Mutating a minibinder against a Sulfobacillus DUF86 domain-containing protein

The target is a DUF86 domain-containing protein from Sulfobacillus, or possibly one domain of it: MMARPRAYLEQILQSLDRIASYAADGSRAFFESPLLQDGIVHNLELIGASVKELPADLLAGYPDIPWSSIARMRDRLAHHYLGLDLELVWEVVGHDLPPLKDAVVAMLRTMGQVPE

The starting design is a 74-residue minibinder: MSFPEKLVIKMKRAIEKNKRRIASGKEGGEKLKETKNDLKESKESLKALEAAVASGGAAIPKTALLKVKTLLLQ

The predicted pose of the binder on its target:
Amino acid sequence: MMARPRAYLEQILQSLDRIASYAADGSRAFFESPLLQDGIVHNLELIGASVKELPADLLAGYPDIPWSSIARMRDRLAHHYLGLDLELVWEVVGHDLPPLKDAVVAMLRTMGQVPE
Amino acid sequence: MSFPEKLVIKMKRAIEKNKRRIASGKEGGEKLKETKNDLKESKESLKALEAAVASGGAAIPKTALLKVKTLLLQ
């Protein structure tokens, strides 16, 4: 399982890019579209699941990212998104994901490859 | 109202909801343990959040805010 961190980082980056695309038309479009909501929530779950698989020594290099909260968020979304507080989801997308993307890109560069 | 003040209101509602769920006796086993743990963490986070709001609210750490958001996504 030694090469798996890059695959999870690539999946996180892909999910982040999909969320950015789904969020591109702003908060009104998000709150009015179950399709955009489902797409964003699904990709947040994928990010949280992939973060759970990253080795602790890799995460320790980026202590300003709340890795444990991101991982726990996946479990919350998977079990509790019926009646989900979409305002909180939108706040996560706008404030918590950009620093995560910067960290993931930096990790991939250290490993000698940047996925598309 | 500021976003941290909105979080205080949401957290107070979540605490009352969890208190009612525990008192109802309808949950058992691992679900009850989870609800009790969520209640404990929510009370601790509420104290911290209220203190930050009282101090002007400007310097709430992102890690603390995401923890609150995560607790509220129950």

All structures here, and all judgments of whether a mutation strengthens, weakens or preserves binding, are computed rather than measured.

1. L66R with K69N: keep or toss, on predicted binding? Result: Toss; predicted binding is far worse than for the starting design. In the binder's third helix, Leu66 rests against the target's Pro66, Ser69, Ile70 and Asp96, while binder Lys69 touches target Val92 and forms a salt bridge with Asp96. The variant cannot be placed on the target reliably. Putting a charge into leucine's site or removing the salt bridge could be responsible, but this variant does not separate them.

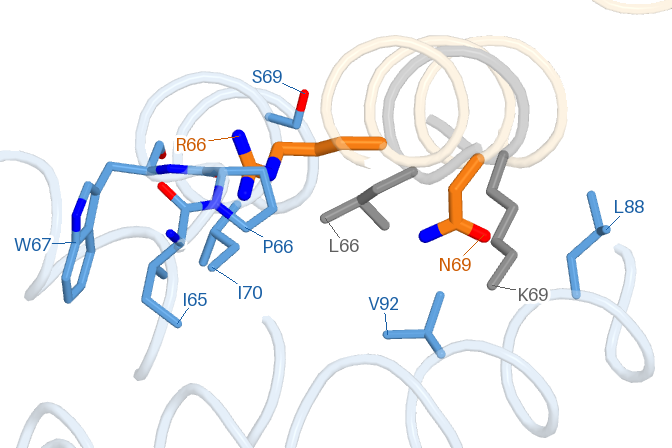
L66R and K69N laid onto the earlier pose, with old side chains gray, new ones orange and target residues, including Pro66, Ile70 and Val92, blue. The close-ups each come from a single predicted structure, whose polar contacts are dashed; the description keeps to bonds found in a majority of the models.

2. Does predicted binding survive L73A intact? Result: No, it is expected to weaken greatly. Leu73, in the loop that ends the binder, lies against the target's Met73 and Leu88. With alanine there, no dependable binding arrangement emerges. A lone methyl group is probably too short to reach these hydrophobic partners.

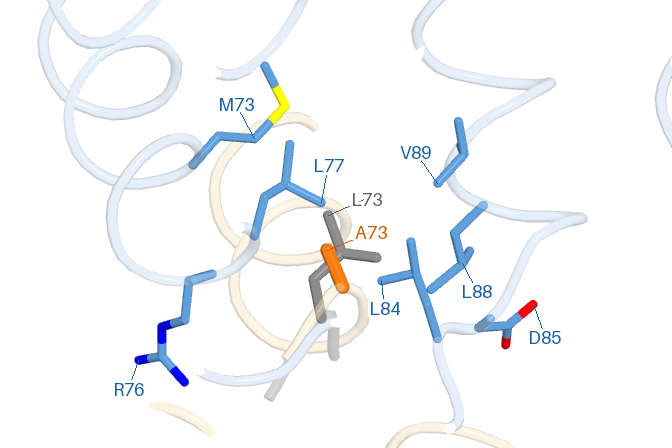
L73A overlaid on the earlier pose, among target Met73, Leu77, Leu88 and Val89.

3. Rank K6P against the running best: which is predicted to bind more strongly? Result: The running best, by a wide computed margin. Lys6, in the binder's first helix, makes a salt bridge with target Glu87, and the variant's placement is uncertain. Proline removes the charge and also lacks the backbone NH that a helix uses for hydrogen bonding, so either effect may contribute.

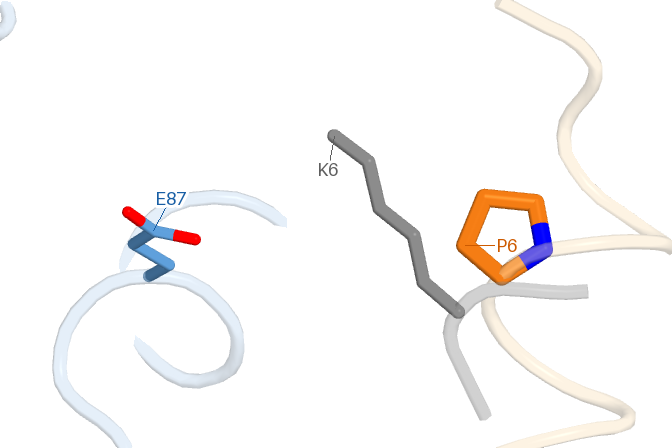
K6P beside target Glu87.

4. T63I: keep or toss, on predicted binding? Result: Either; modelled binding is about the same, and the mutation is not carried forward. Thr63 sits in a binder loop against target Pro66, and isoleucine makes the same contact. Both side chains branch close to the backbone, and the more hydrophobic one seems to add little here.

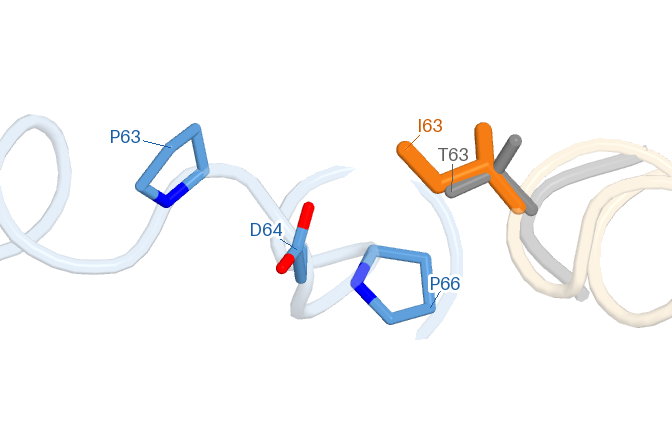
T63I near target Pro63, Asp64 and Pro66.

5. Does predicted binding survive K10R intact? Result: No, it weakens in the prediction. Lys10, in the binder's first helix, forms salt bridges with the target's Asp85 and Glu87. Arginine preserves them, but binder Phe3 loses its contact with target Leu88. The bulkier charged group may disturb nearby packing even though the charge is conserved.

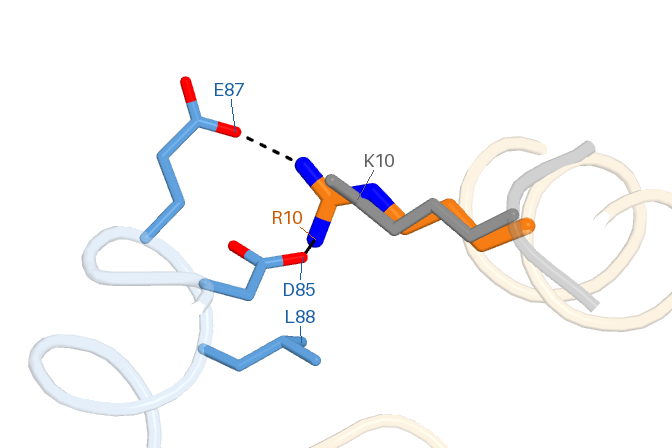
K10R with target Asp85, Glu87 and Leu88.

6. Rank F3L with Q74N against the running best: which is predicted to bind more strongly? Result: The variant is predicted to be stronger and becomes the running best. In the binder's first helix, Phe3 touches the target's Leu88 and Glu91, whereas Leu3 retains only Glu91. At the binder's tip, Gln74 grazes target Arg76, and Asn74 brushes His80 and Gly83 as well. Next door, binder Leu73 gains packing against target Leu77 and Val89 and a backbone-to-backbone hydrogen bond with Asp85. Better seating of that leucine may explain the gain, though neither mutation can be credited alone.

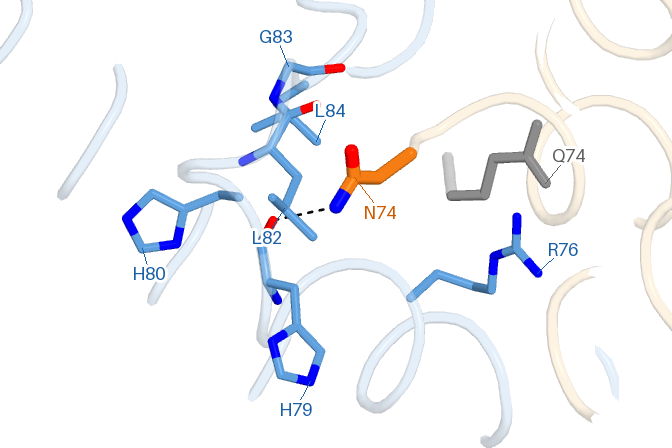
Q74N near target Arg76, His80 and Gly83.

7. L73A, now on the new running best: keep or toss? Result: Toss; predicted binding again drops sharply. Binder Leu73 now nestles among the target's Met73, Leu77, Leu88 and Val89, with its backbone bonded to that of Asp85. The alanine variant has no trustworthy placement. Since alanine could in principle make the same backbone bond, the loss points to the side chain's hydrophobic bulk.

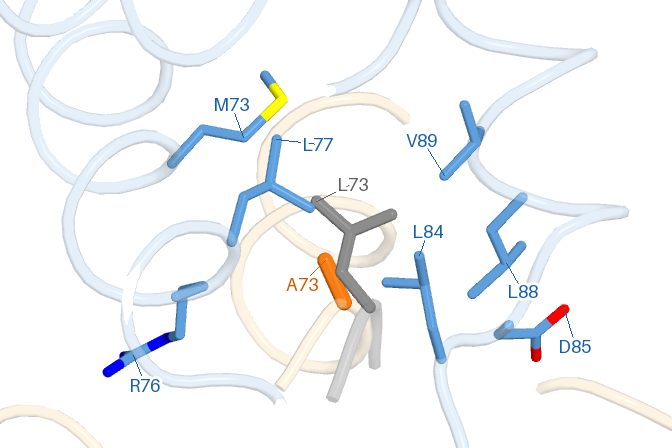
L73A surrounded by target Met73, Leu77, Asp85, Leu88 and Val89.

8. Does predicted binding survive K10R intact on the current running best? Result: No, it is computed to weaken severely. Here binder Lys10 pairs with the target's Asp85 and Glu87 and also leans on Leu88. Arginine holds on to Asp85 alone. As in variant 5, the slimmer lysine appears to fit this spot better, so positive charge is probably only part of the requirement.

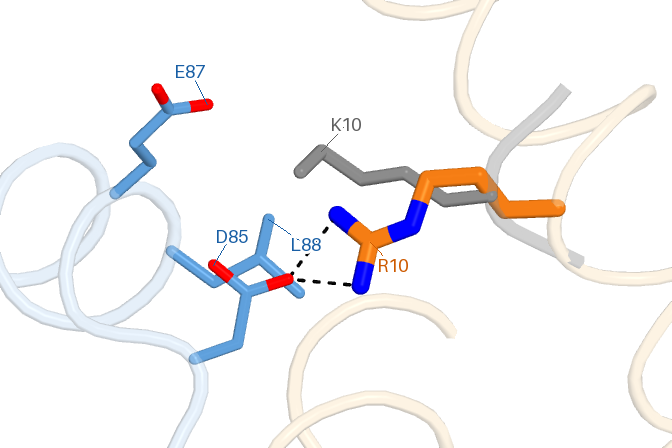
K10R alongside target Asp85, Glu87 and Leu88.

9. Rank L66E with L73F against the running best: which is predicted to bind more strongly? Result: The running best is modelled as far stronger. Binder Leu66 contacts the target's Pro66, Ser69 and Asp96, and binder Leu73 occupies the hydrophobic pocket around target Leu77 and Val89. No reliable complex is obtained for the variant. Glutamate could be repelled by Asp96, and phenylalanine could crowd the pocket, but their separate effects are unknown.

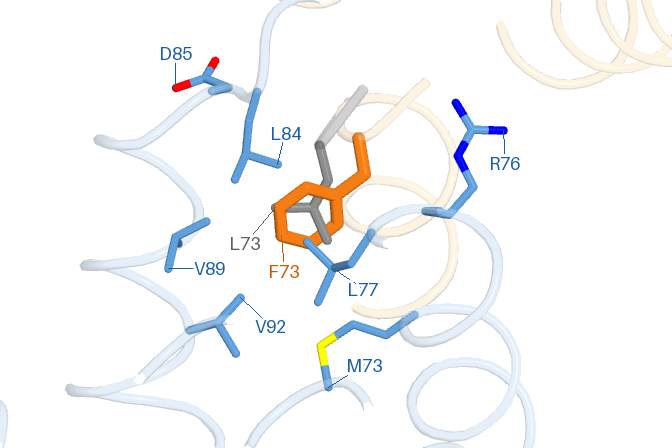
L73F laid onto the earlier pose, with target Met73, Leu77, Leu84 and Val89.

10. K67W with K69R: keep or toss, on predicted binding? Result: Toss; expected binding is much worse. In the binder's third helix, Lys67 only skims target Ser69, while Lys69 forms salt bridges with the target's Glu91 and Asp96 and lies against Val92. Both replacements are bulkier and might hinder the helix's approach. The variant's position is too uncertain to show new contacts, and neither mutation can be singled out.

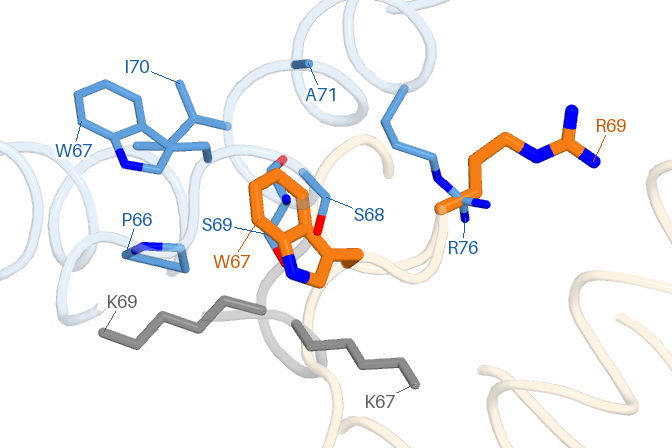
K67W and K69R overlaid on the earlier pose, near target Pro66, Ser69, Ile70 and Arg76.

11. Does predicted binding survive L71F intact? Result: Yes, it is computed to be about the same, and the running best retains Leu71. This residue in the binder's third helix hydrogen-bonds to target Arg76 through its backbone. Phenylalanine keeps that bond and adds packing against the same arginine, but the extra contact brings no evident benefit.

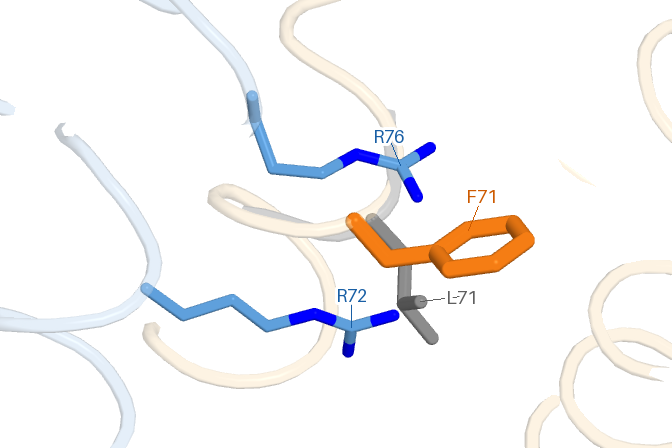
L71F beside target Arg72 and Arg76.

12. Rank T70V against the running best: which is predicted to bind more strongly? Result: The variant comes out stronger in the prediction, so T70V joins F3L and Q74N. Thr70, in the binder's third helix, sits against the target's Arg72 and Met73 and makes a backbone hydrogen bond to Arg76. Valine packs against all of these, without that bond. Elsewhere, binder Leu66 gains contact with target Val92, while binder Leu73 loses target Met73. Swapping a hydroxyl for a methyl plausibly suits a surface made of methionine and the hydrocarbon stems of arginines.

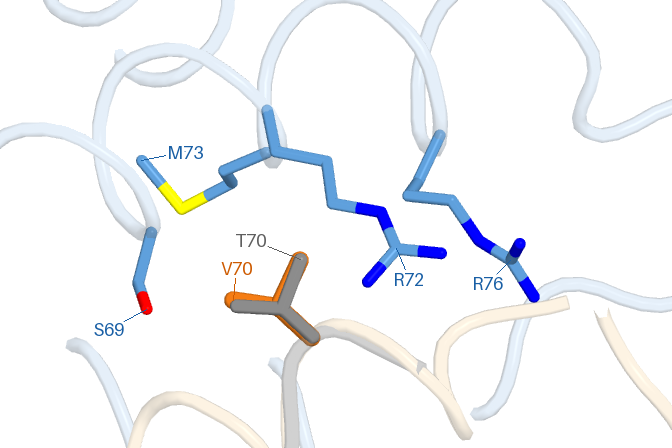
T70V with target Ser69, Arg72, Met73 and Arg76.

13. L73K: keep or toss, on predicted binding? Result: Toss; modelled binding falls steeply. Binder Leu73 is now surrounded by the target's Leu77, Leu84, Leu88 and Val89 and retains its backbone bond with Asp85. With lysine, the binder finds no convincing position. Lysine has the length that alanine lacks, but burying its charge among these nonpolar residues is likely to be costly.

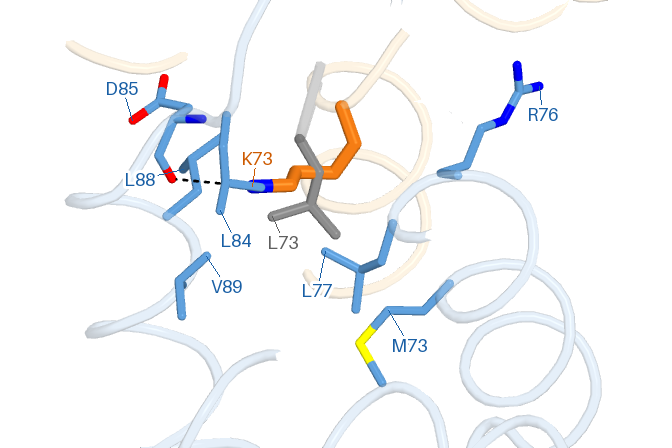
L73K among target Leu77, Leu84, Leu88 and Val89.

14. Does predicted binding survive K67P intact? Result: No, it is predicted to weaken greatly. Binder Lys67 makes only glancing contact with target Ser69, but with proline the binder shifts, bringing this position against the target's Glu91, Val92, His95 and Asp96. Binder Val68 gains contacts too, while binder Thr63 leaves target Pro66 and binder Leu66 leaves target Ser69 and Val92. Proline probably distorts the third helix, and the new contacts apparently do not compensate.

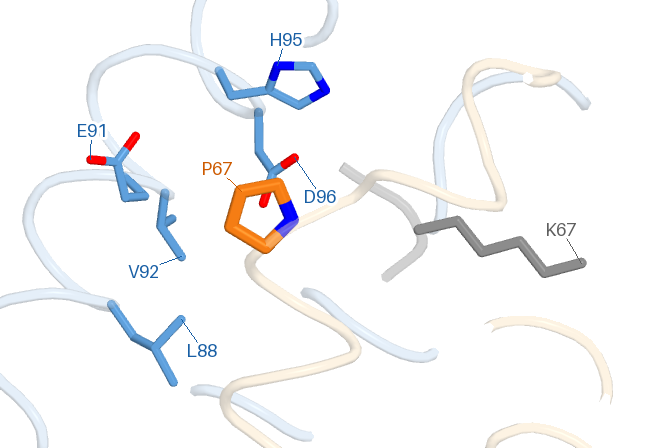
K67P with the old binder laid onto the new pose, near target Glu91, Val92, His95 and Asp96.

15. Rank N74E against the running best: which is predicted to bind more strongly? Result: The running best has the stronger computed binding. By this stage, the binder's terminal Asn74 hydrogen-bonds to target Arg76 and rests on His80. Glutamate makes only faint contact with these residues and with target Gly83. A negative charge near arginine might look attractive, but the shorter, neutral amide seems to fit better.

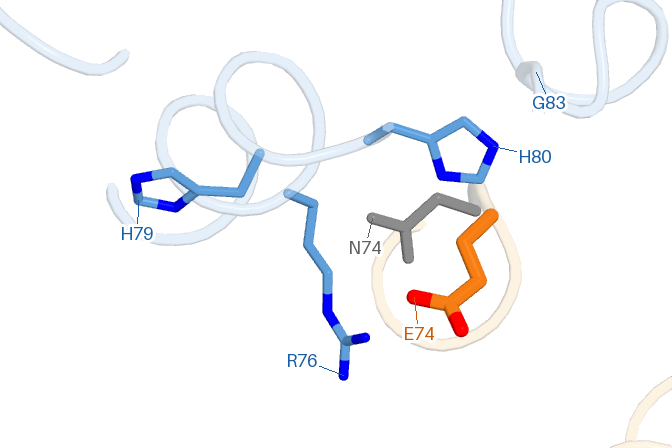
N74E near target Arg76, His79, His80 and Gly83.

16. L66Y: keep or toss, on predicted binding? Result: Toss; predicted binding is far poorer. Binder Leu66 touches the target's Pro66, Ser69, Val92 and Asp96. Tyrosine retains these and adds target Ile70, but the salt bridge between binder Lys6 and target Glu87 disappears. The larger ring may strain the fit elsewhere, although the contacts do not fully explain so large a drop.

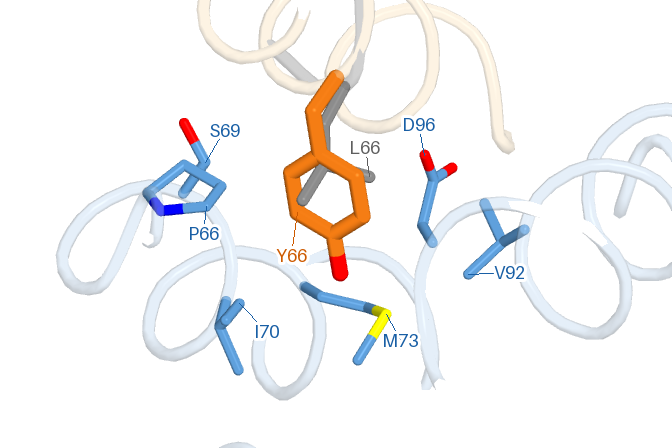
L66Y with target Pro66, Ser69, Ile70, Val92 and Asp96.

17. Does predicted binding survive K69L intact? Result: Yes, and it is predicted to improve, so the mutation is kept. Binder Lys69 lies against the target's Glu91 and Val92 and forms a salt bridge with Asp96, whereas leucine settles against Leu88 and Val92. The binder shifts: its Lys6 gains a salt bridge with target Asp85, its Leu7 meets target Leu88, and its Glu34 pairs with target Arg72. In exchange, binder Lys10 loses target Glu87 and Leu88, and binder Glu41 loses its bridge to Arg72. A nonpolar side chain appears to suit the Leu88 and Val92 surface, though the wider rearrangement may also contribute.

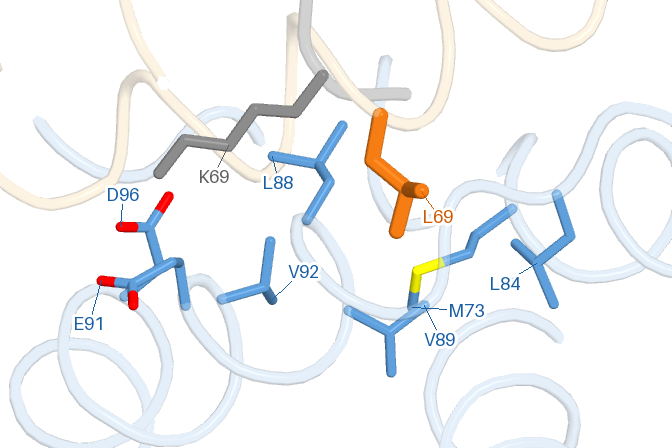
K69L among target Leu88, Glu91, Val92 and Asp96.

The best design overall carries F3L, K69L, T70V and Q74N. It is predicted to bind far better than the starting design, and its interface is modelled with confidence.

Its sequence is: MSLPEKLVIKMKRAIEKNKRRIASGKEGGEKLKETKNDLKESKESLKALEAAVASGGAAIPKTALLKVLVLLLN

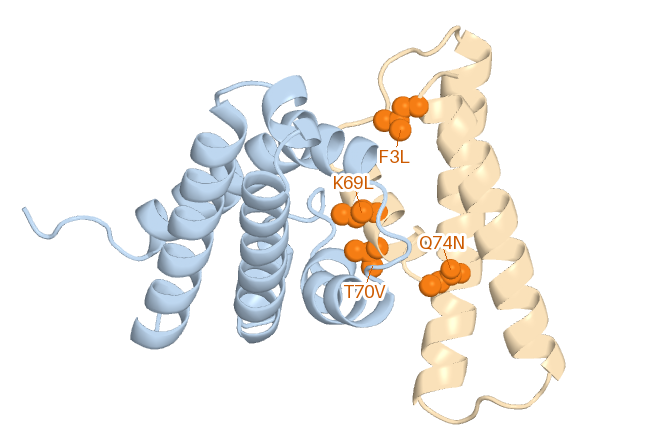
The whole final complex, with the target pale blue, the binder pale orange and the side chains changed by F3L, K69L, T70V and Q74N as orange spheres.

The predictions favor a binder that covers the target's hydrophobic surface with medium-sized aliphatic side chains from its third helix and terminal loop. In the final complex, binder Leu65 and Leu69 cover target Leu88, Leu66 meets target Ile70, Met73 and Val92, and Val70 lies against target Ser69, Arg72 and Met73. Binder Leu73, which every tested replacement fails to match, sits among target Arg76, Leu77, His80 and Leu84. Hydrogen bonds from the binder's backbone to target Arg76 and Asp96 accompany this packing.

Around that core, the predictions favor complementary charges: binder Lys6 and Lys10 facing the acidic patch of target Asp85 and Glu87, and second-helix Glu34 and Asp38 facing target Arg72 and Arg76. Binder Leu3 and Leu7 add packing from the first helix. Lysine is preferred to arginine at binder position 10, and asparagine to glutamate at 74, while positions 63 and 71 tolerate the hydrophobic replacements tried. The predictions argue against proline at helical positions 6 and 67, a small or positively charged residue at 73, and tyrosine at 66. Charged residues at 66 and phenylalanine at 73 are also suspect, though they appear only in combination with other mutations.